The starting design is a 71-residue minibinder that lays two helices against a ribbon-helix-helix domain-containing protein from Sphingomonadaceae.

Target sequence: MSPAITRAPSRSWTSNSLAARSSSSWPRCSIPNDPSVTAGGGITAPAGGFHGPVKRSITIAGHQTSISLEPIFWQALEAAAKRLALPLSALVAEIDAIRILADNPPNLASALRSWLFSADA

Starting design: SEARHKRRLDRVTAKIEKKMEEIRKKYGGKPDKMKKYDELSREWDRLWEEAEQGGPLRGLYLVLDDLNNFD

Computed backbone of the complex, before any changes:
């Protein structure tokens, strides 16, 4: 497997500081005694590990809307809402309103993930 | 197993979420239908919480059946 995927600095992410258990931008390389682990920290799991989606309910336009997102995306949405000084439900509602205007709108969870990726770029 | 339970929960969750969105799109301007939607949504939340904590999935499949016959 070529290391084309292992590039530490990503132009899509603004931070180059990493800690294994923190929410910093990239995992740090580790050098255990096992020679099967390559220097340079190839592909690694995100901080906190991989997790499946978690359902949360958010009221949009007076009706409860269920959204399933992985915890890393819930955390990013909450951080984005804080930065924008919006309630989480208001941020989600605005993204939803933009989503439905697309020619072939993706589901809301997909739109939220895409928005978060572009916002963190 | 716990992993199999989680996979099954995620799958039924995705199906319910899709049906709930279809209902909102189709009936969003119809108060009687949206009252029924709101009742199912509350039951859906309760049953999801129980299943997420390891409880049975049967109630969620029943909600999905109700949604498939929502008319």
């Amino acid at each position: 497997m070529s290391p084309a995927i292992t590039r530490a600095p990503s132009r899509s992410w603004t931070s180059n500081s990493l800690a294994a258990r923190s929410s910093s931008s990239w995992p740090r390389c580790s050098i255990p005694n096992d020679p099967s682990v390559t220097a340079g920290g190839g592909i690694t799991a995100p901080a906190g590990g991989f997790h499946g989606p978690v359902k949360r309910s958010i009221t949009i336009a007076g009706h409860q809307t269920s959204i399933s997102l992985e915890p890393i995306f819930w955390q990013a949405l909450e951080a984005a809402a804080k930065r924008l000084a919006l309630p989480l439900s208001a941020l989600v509602a605005e993204i939803d309103a933009i989503r439905i205007l697309a020619d072939n709108p993706p589901n809301l969870a997909s739109a939220l993930r895409s928005w978060l990726f572009s916002a963190d770029a | 197993s716990e992993a199999r339970h989680k996979r099954r929960l995620d799958r039924v969750t995705a199906k319910i979420e899709k049906k709930m969105e279809e209902i909102r799109k189709k009936y969003g301007g119809k108060p009687d239908k949206m009252k029924k939607y709101d009742e199912l949504s509350r039951e859906w939340d309760r049953l999801w919480e129980e299943a997420e904590q390891g409880g049975p999935l049967r109630g969620l499949y029943l909600v999905l059946d109700d949604l498939n016959n929502f008319d």

All structures and binding outcomes here are computed, and none is measured.

On binder helix 1, Lys6 and Asp10 meet target Pro53, Glu17 and Arg24 lie along the target strand from Thr65 to Ser68, and Glu21 pairs with target Arg99. On helix 2, Met34, Tyr37, Asp38 and Ser41 line up against target His63 and Gln64, while Trp44, Asp45 and Trp48 gather around target Lys55.

## Mutant 1: D45N

Binder Asp45 forms a salt bridge with target Lys55 and hydrogen bonds with Ser57 and Gln64. Replacing it with asparagine is predicted to impair binding. The mutant cannot be placed reliably, so its contacts are unknown, but the starting interface may depend on that charge pair.

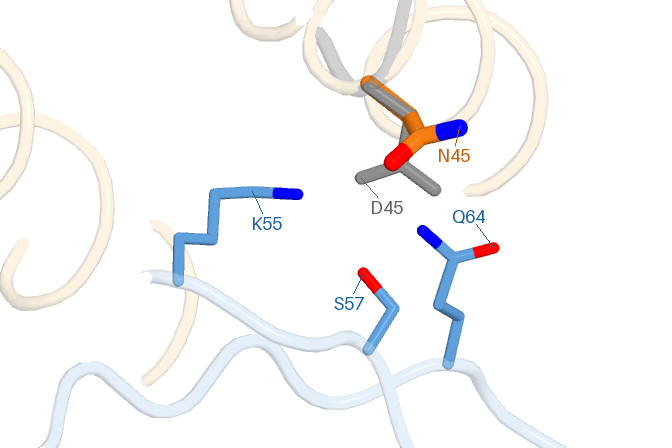
D45N laid onto the earlier pose, with the old side chain gray, the new one orange, and target Lys55, Ser57 and Gln64 blue. Only one of the repeated predictions is pictured each time, with dashes for its possible hydrogen bonds; some don't hold up in repeat predictions, and the text doesn't count them.

## Mutant 2: E17D

Binder Glu17 hydrogen bonds to target Ser66 and Ser68, including the latter's backbone, and rests against Ser66 and Ile67. With aspartate, predicted affinity is far lower, and no dependable pose emerges. Since the charge is unchanged, the shorter side chain probably lacks the necessary reach.

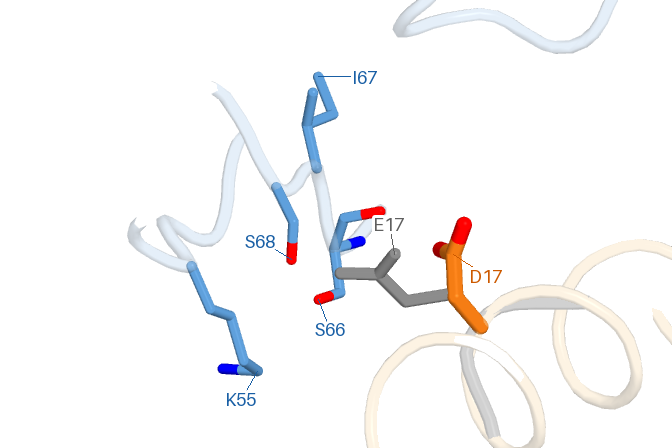
E17D laid onto the earlier pose, beside target Lys55, Ser66, Ile67 and Ser68.

## Mutant 3: K18D+E21D

Binder Lys18 has no consistent target contact, while Glu21 forms a salt bridge with target Arg99. Changing both to aspartate is expected to help greatly, and this mutant becomes the running best.

The pose shifts, and Asp18 hydrogen bonds to target Asn107. Asp21 keeps the bridge, touches Asn107 and bonds to the backbone of target Leu108, though it nears the like charge of target Asp96. Binder Arg24 now pairs with Asp96 while approaching Arg99, and binder Lys6 and Ser41 each lose a hydrogen bond. The new hold around Asn107 may explain the gain, but neither edit can be credited alone.

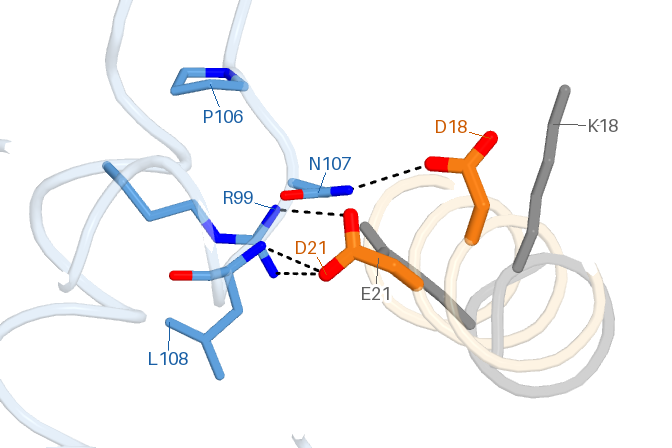
K18D+E21D with target Arg99, Pro106, Asn107 and Leu108.

## Mutant 4: D18Y

Tyrosine replaces binder Asp18, a hydrogen-bond partner of target Asn107. Predicted affinity is about the same, and the running best stands. Tyr18 only grazes Asn107, which suggests that this bond contributes little.

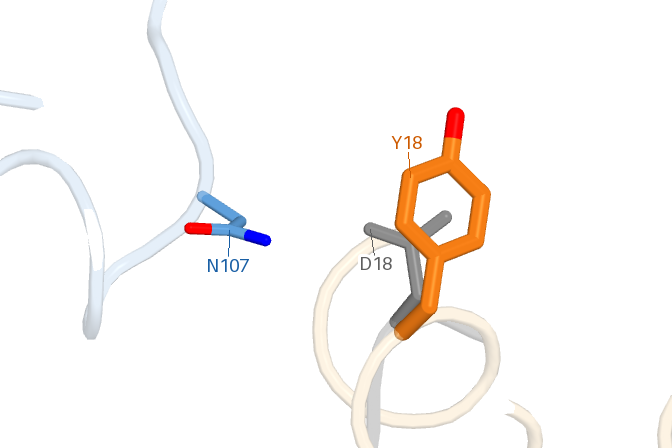
D18Y beside target Asn107.

## Mutant 5: D21S

Binder Asp21 engages target Arg99, Asn107 and the Leu108 backbone. Serine here is predicted to impair binding severely. Ser21 makes just a hydrogen bond to Arg99, and binder Lys25 loses contact with target Arg99 and Pro105. A lone hydroxyl probably cannot span the partners that the carboxylate reaches.

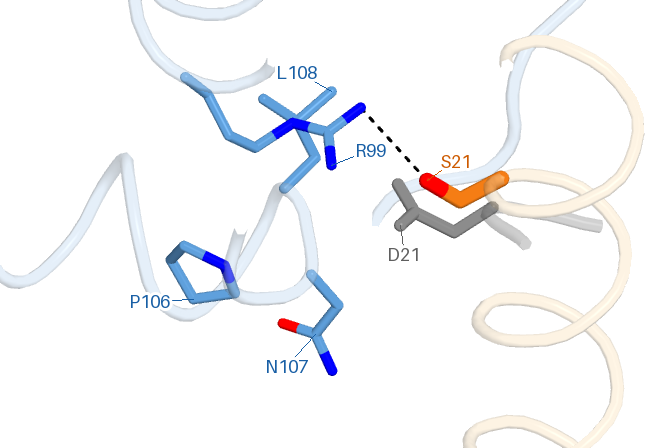
D21S with target Arg99, Pro106, Asn107 and Leu108.

## Mutant 6: W44F

Binder Trp44 lies against target Lys55 and Ser66. Phenylalanine in its place is predicted to improve binding, and the edit is carried forward. Phe44 touches the same two residues, so the contacts do not explain the gain, although the smaller ring may fit more easily.

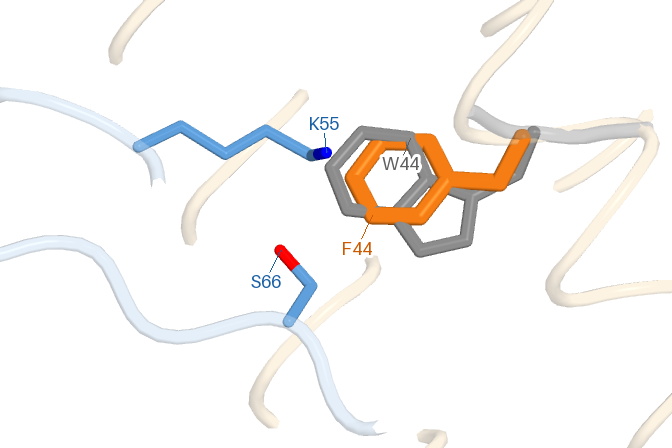
W44F with target Lys55 and Ser66, the old binder laid onto the new pose.

## Mutant 7: D38Y+F44Y

Binder Asp38 touches and hydrogen bonds to target His63, while Phe44 rests on target Lys55 and Ser66. Making both tyrosine is expected to hurt badly.

Those contacts persist, and Tyr38 adds a bond to the backbone of target Gly62. However, Ser66 now bonds to binder Asp45 instead of Glu17, and binder Ser41 loses its bond to the backbone of target Gln64. The added bulk may disturb this network, with either edit potentially responsible.

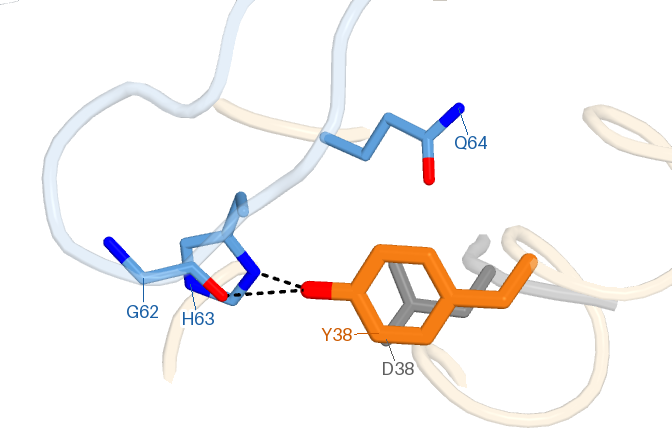
The D38Y edit with target Gly62, His63 and Gln64.

## Mutant 8: D21S+R24Q

Binder Asp21 and Arg24 form salt bridges with target Arg99 and Asp96, respectively. When they become serine and glutamine, predicted affinity is much lower. The binder sits differently, and neither new residue holds a target contact. D21S is already costly alone, so the share due to R24Q is unclear.

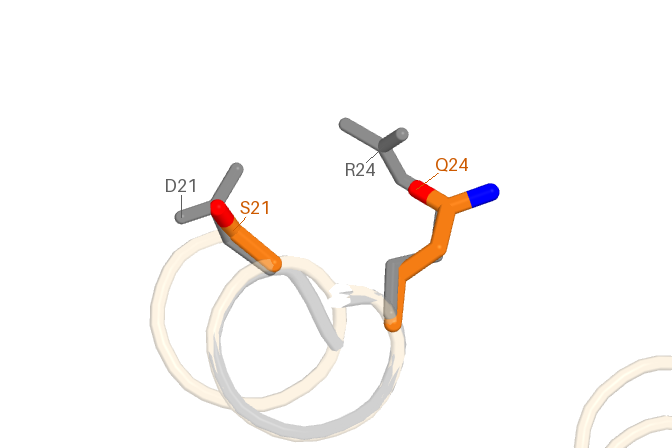
D21S+R24Q, the old binder laid onto the new pose, with no target residue close enough to draw.

## Mutant 9: W48K

Lysine replaces binder Trp48, which leans on target Lys55. The edit is expected to hurt. The pose changes and Lys48 finds no lasting partner, plausibly because a ring that covered the hydrocarbon stem of Lys55 has given way to a repelling charge.

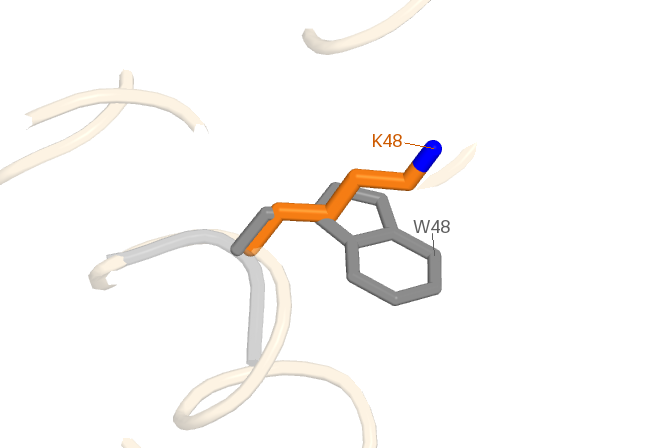
W48K, with the old binder laid onto the new pose.

## Mutant 10: D38N+D45T

Binder Asp38 bonds to target His63, and Asp45 to target Lys55, Ser57 and Gln64. Substituting asparagine and threonine is predicted to impair binding sharply. No trustworthy pose is found. Two polar anchors of helix 2 may be weakened at once, but their effects cannot be separated.

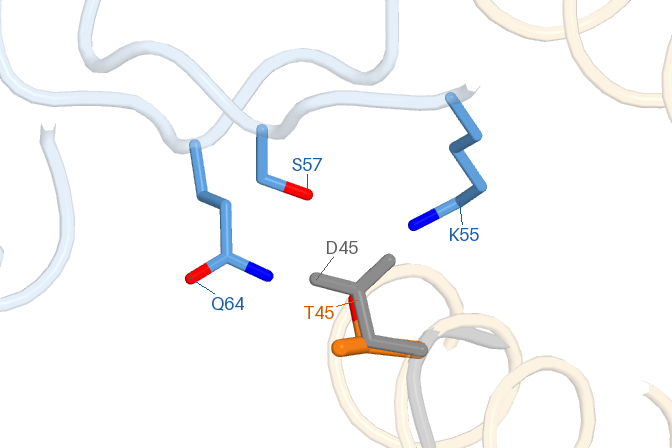
The D45T edit laid onto the earlier pose, with target Lys55, Ser57 and Gln64.

## Mutant 11: D21H

Histidine replaces binder Asp21, which sits among target Arg99, Asn107 and Leu108. Predicted affinity is far lower. The binder adopts another pose, leaving His21 without a stable contact. Together with the serine result, this suggests that the site prefers a compact carboxylate.

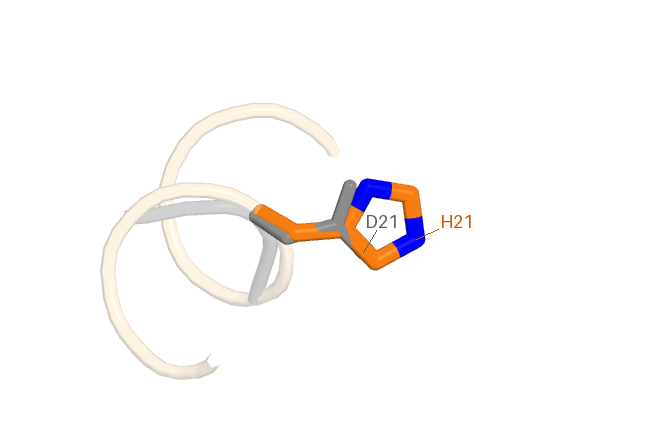
D21H, with the old binder superimposed on the new pose.

## Mutant 12: R24E

Binder Arg24 pairs with target Asp96 but also lies near the positive target Arg99. Reversing its charge is expected to hurt greatly. Glu24 engages neither residue in the altered pose, so the attraction to Asp96 probably matters more than any repulsion from Arg99.

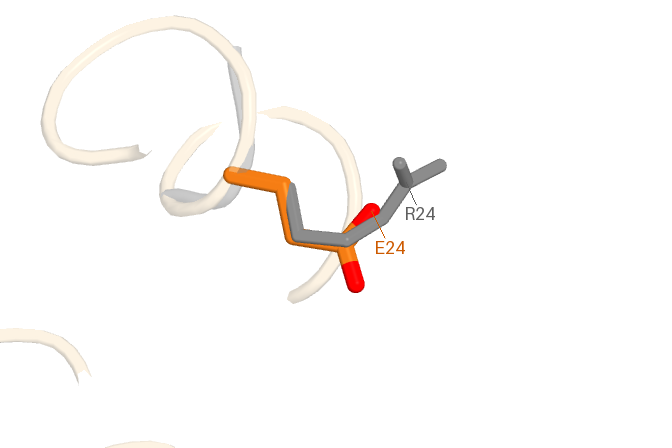
R24E, with the old binder laid onto the new pose.

## Mutant 13: E17K

Binder Glu17 holds the target strand from Ser66 to Ser68. Lysine at this position gives much lower predicted affinity. The binder moves, and Lys17 has no regular partner. Lysine has length but cannot accept hydrogen bonds, so, given the aspartate result, the site appears to need both reach and an acceptor.

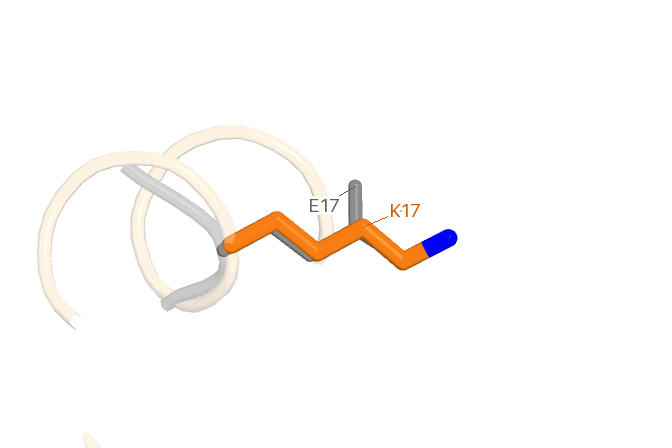
E17K, with the old binder overlaid on the new pose.

## Mutant 14: E17K+W48E

These edits replace binder Glu17, on target Ser66 to Ser68, and binder Trp48, on target Lys55. Together they are predicted to impair binding severely. The pose differs, with neither new side chain settled on the target. Glu48 could in principle pair with Lys55, but it does not appear to compensate for E17K.

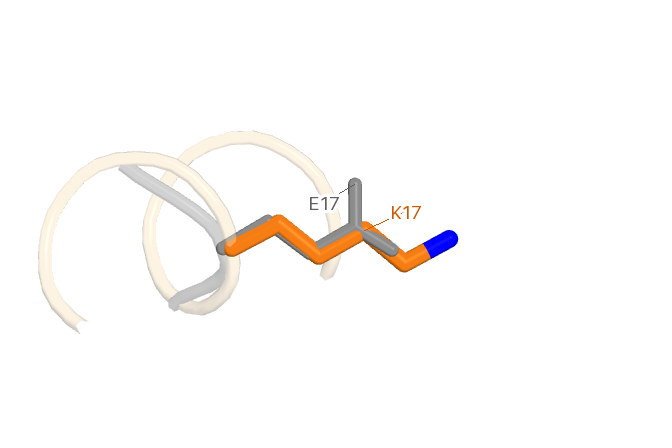
The E17K edit of the double mutant, with the old binder laid onto the new pose.

## Mutant 15: K25A

Binder Lys25 bonds to the backbone of target Pro105 and presses against the like-charged target Arg99. With alanine, predicted affinity is higher, and the edit joins the running best.

Ala25 nestles against target Ile100, and binder Met20 gains contact with target Thr65. Binder Asp21 trades its salt bridge for a bond from its own backbone to Arg99, moves clear of target Asp96 and settles against target Leu108. Less repulsion and closer nonpolar packing are the likely benefits.

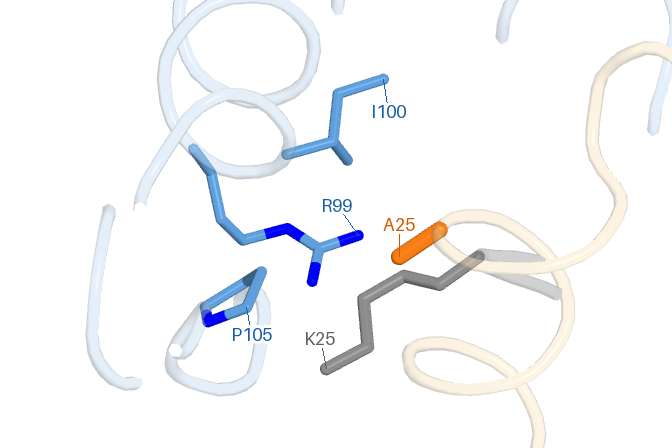
K25A with target Arg99, Ile100 and Pro105.

## Mutant 16: D45N

Binder Asp45, still engaging target Lys55, Ser57 and Gln64, again becomes asparagine. This time predicted affinity is essentially unchanged, and the running best keeps aspartate. Asn45 hydrogen bonds to all three partners. The charge may matter less than in the starting design because the rest of the interface is now better anchored.

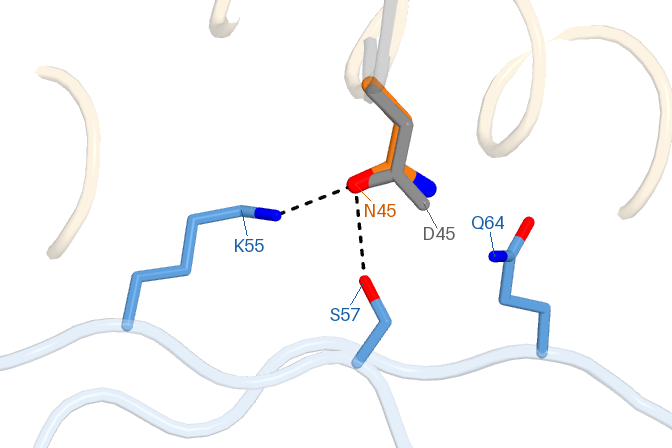
D45N with target Lys55, Ser57 and Gln64.

## Mutant 17: D18H+A25V

Binder Asp18 bonds to target Asn107, and Ala25 touches target Ile100. Exchanging them for histidine and valine is expected to hurt badly. Both new residues lack firm contacts in a changed pose. Because position 18 tolerated tyrosine, crowding by the branched valine is plausible, but neither edit is tested alone.

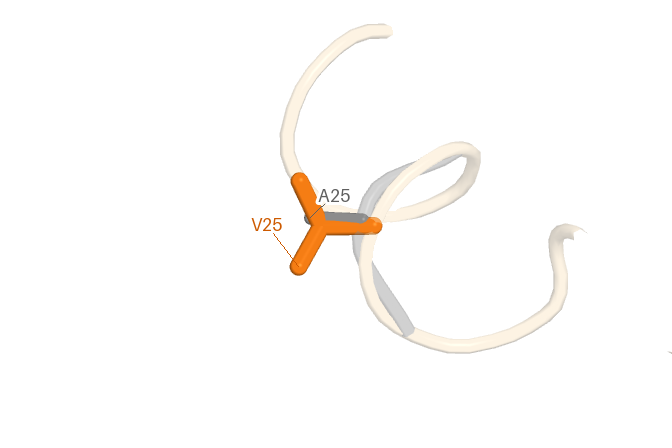
The A25V edit, with the old binder laid onto the new pose.

## Mutant 18: D38H

Histidine replaces binder Asp38, which touches and bonds to target His63. Predicted affinity is lower. His38 retains both interactions, and the backbone of binder Gly28 gains a bond to His63. However, binder Met20 and Tyr37 lose target Thr65, and binder Ser41 loses the backbone of target Gln64. A ring here may displace its neighbors from the strand.

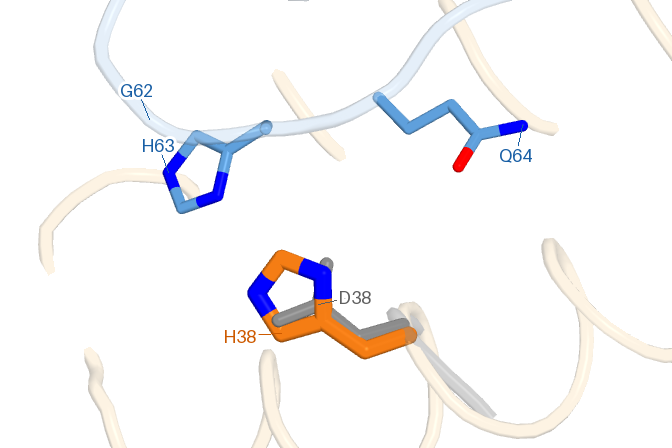
D38H with target Gly62, His63 and Gln64.

## Mutant 19: D18S

Binder Asp18, bonded to target Asn107, becomes serine. The edit is expected to make little difference and is not kept. Ser18 merely brushes Asn107, and binder Met20 and Tyr37 lose contact with target Thr65. The bond from position 18 again seems dispensable.

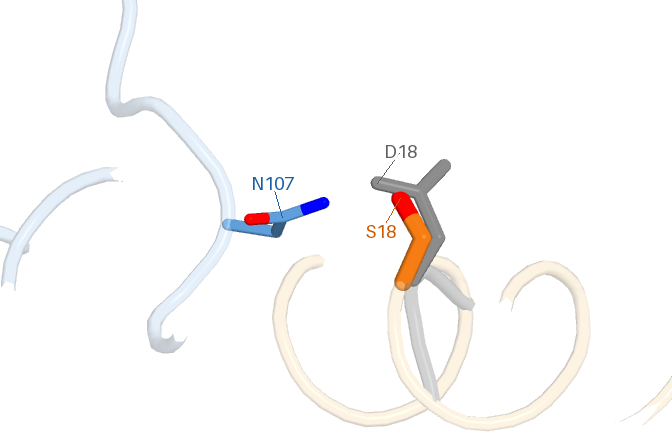
D18S beside target Asn107.

## The final design

The best design overall is mutant 15, carrying K18D+E21D+K25A+W44F. Its predicted affinity is far higher than that of the start, and its interface is modelled with confidence.

Final sequence: SEARHKRRLDRVTAKIEDKMDEIRAKYGGKPDKMKKYDELSREFDRLWEEAEQGGPLRGLYLVLDDLNNFD

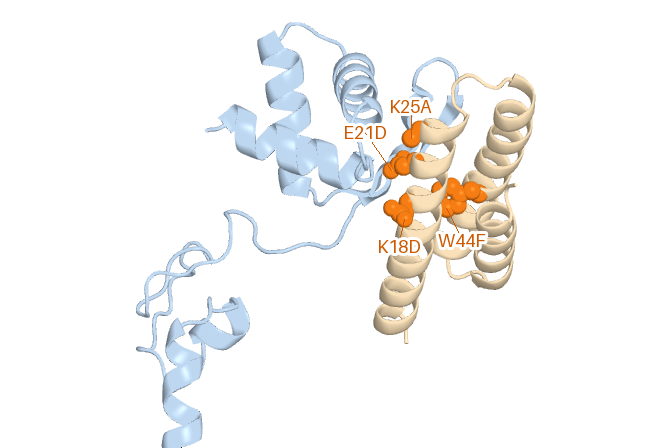
The final complex, with the target pale blue, the binder pale orange and the side chains that differ from the start as orange spheres.

## What this target wants from a binder

On binder helix 1, the predictions favor glutamate at 17 to reach target Ser66 and Ser68, aspartate at 21 against target Asn107 and Leu108, and arginine at 24 to pair with target Asp96. Alanine suits position 25, beside target Ile100. Position 18 is more permissive, accepting aspartate, tyrosine or serine.

On helix 2, they favor aromatic rings around target Lys55, with phenylalanine at 44 and tryptophan at 48, and a compact aspartate at 38 facing target His63. Position 45 calls for hydrogen bonds to target Lys55, Ser57 and Gln64. Aspartate is the safer choice there, since asparagine matches it only in the improved interface.

The changes to avoid, by these predictions, are shortening the acid at 17, reversing the charge at 17 or 24, and putting serine or histidine at 21. Bulky rings at 38 also look unfavorable, as does lysine at 25 or 48, where it would face a positive charge on the target.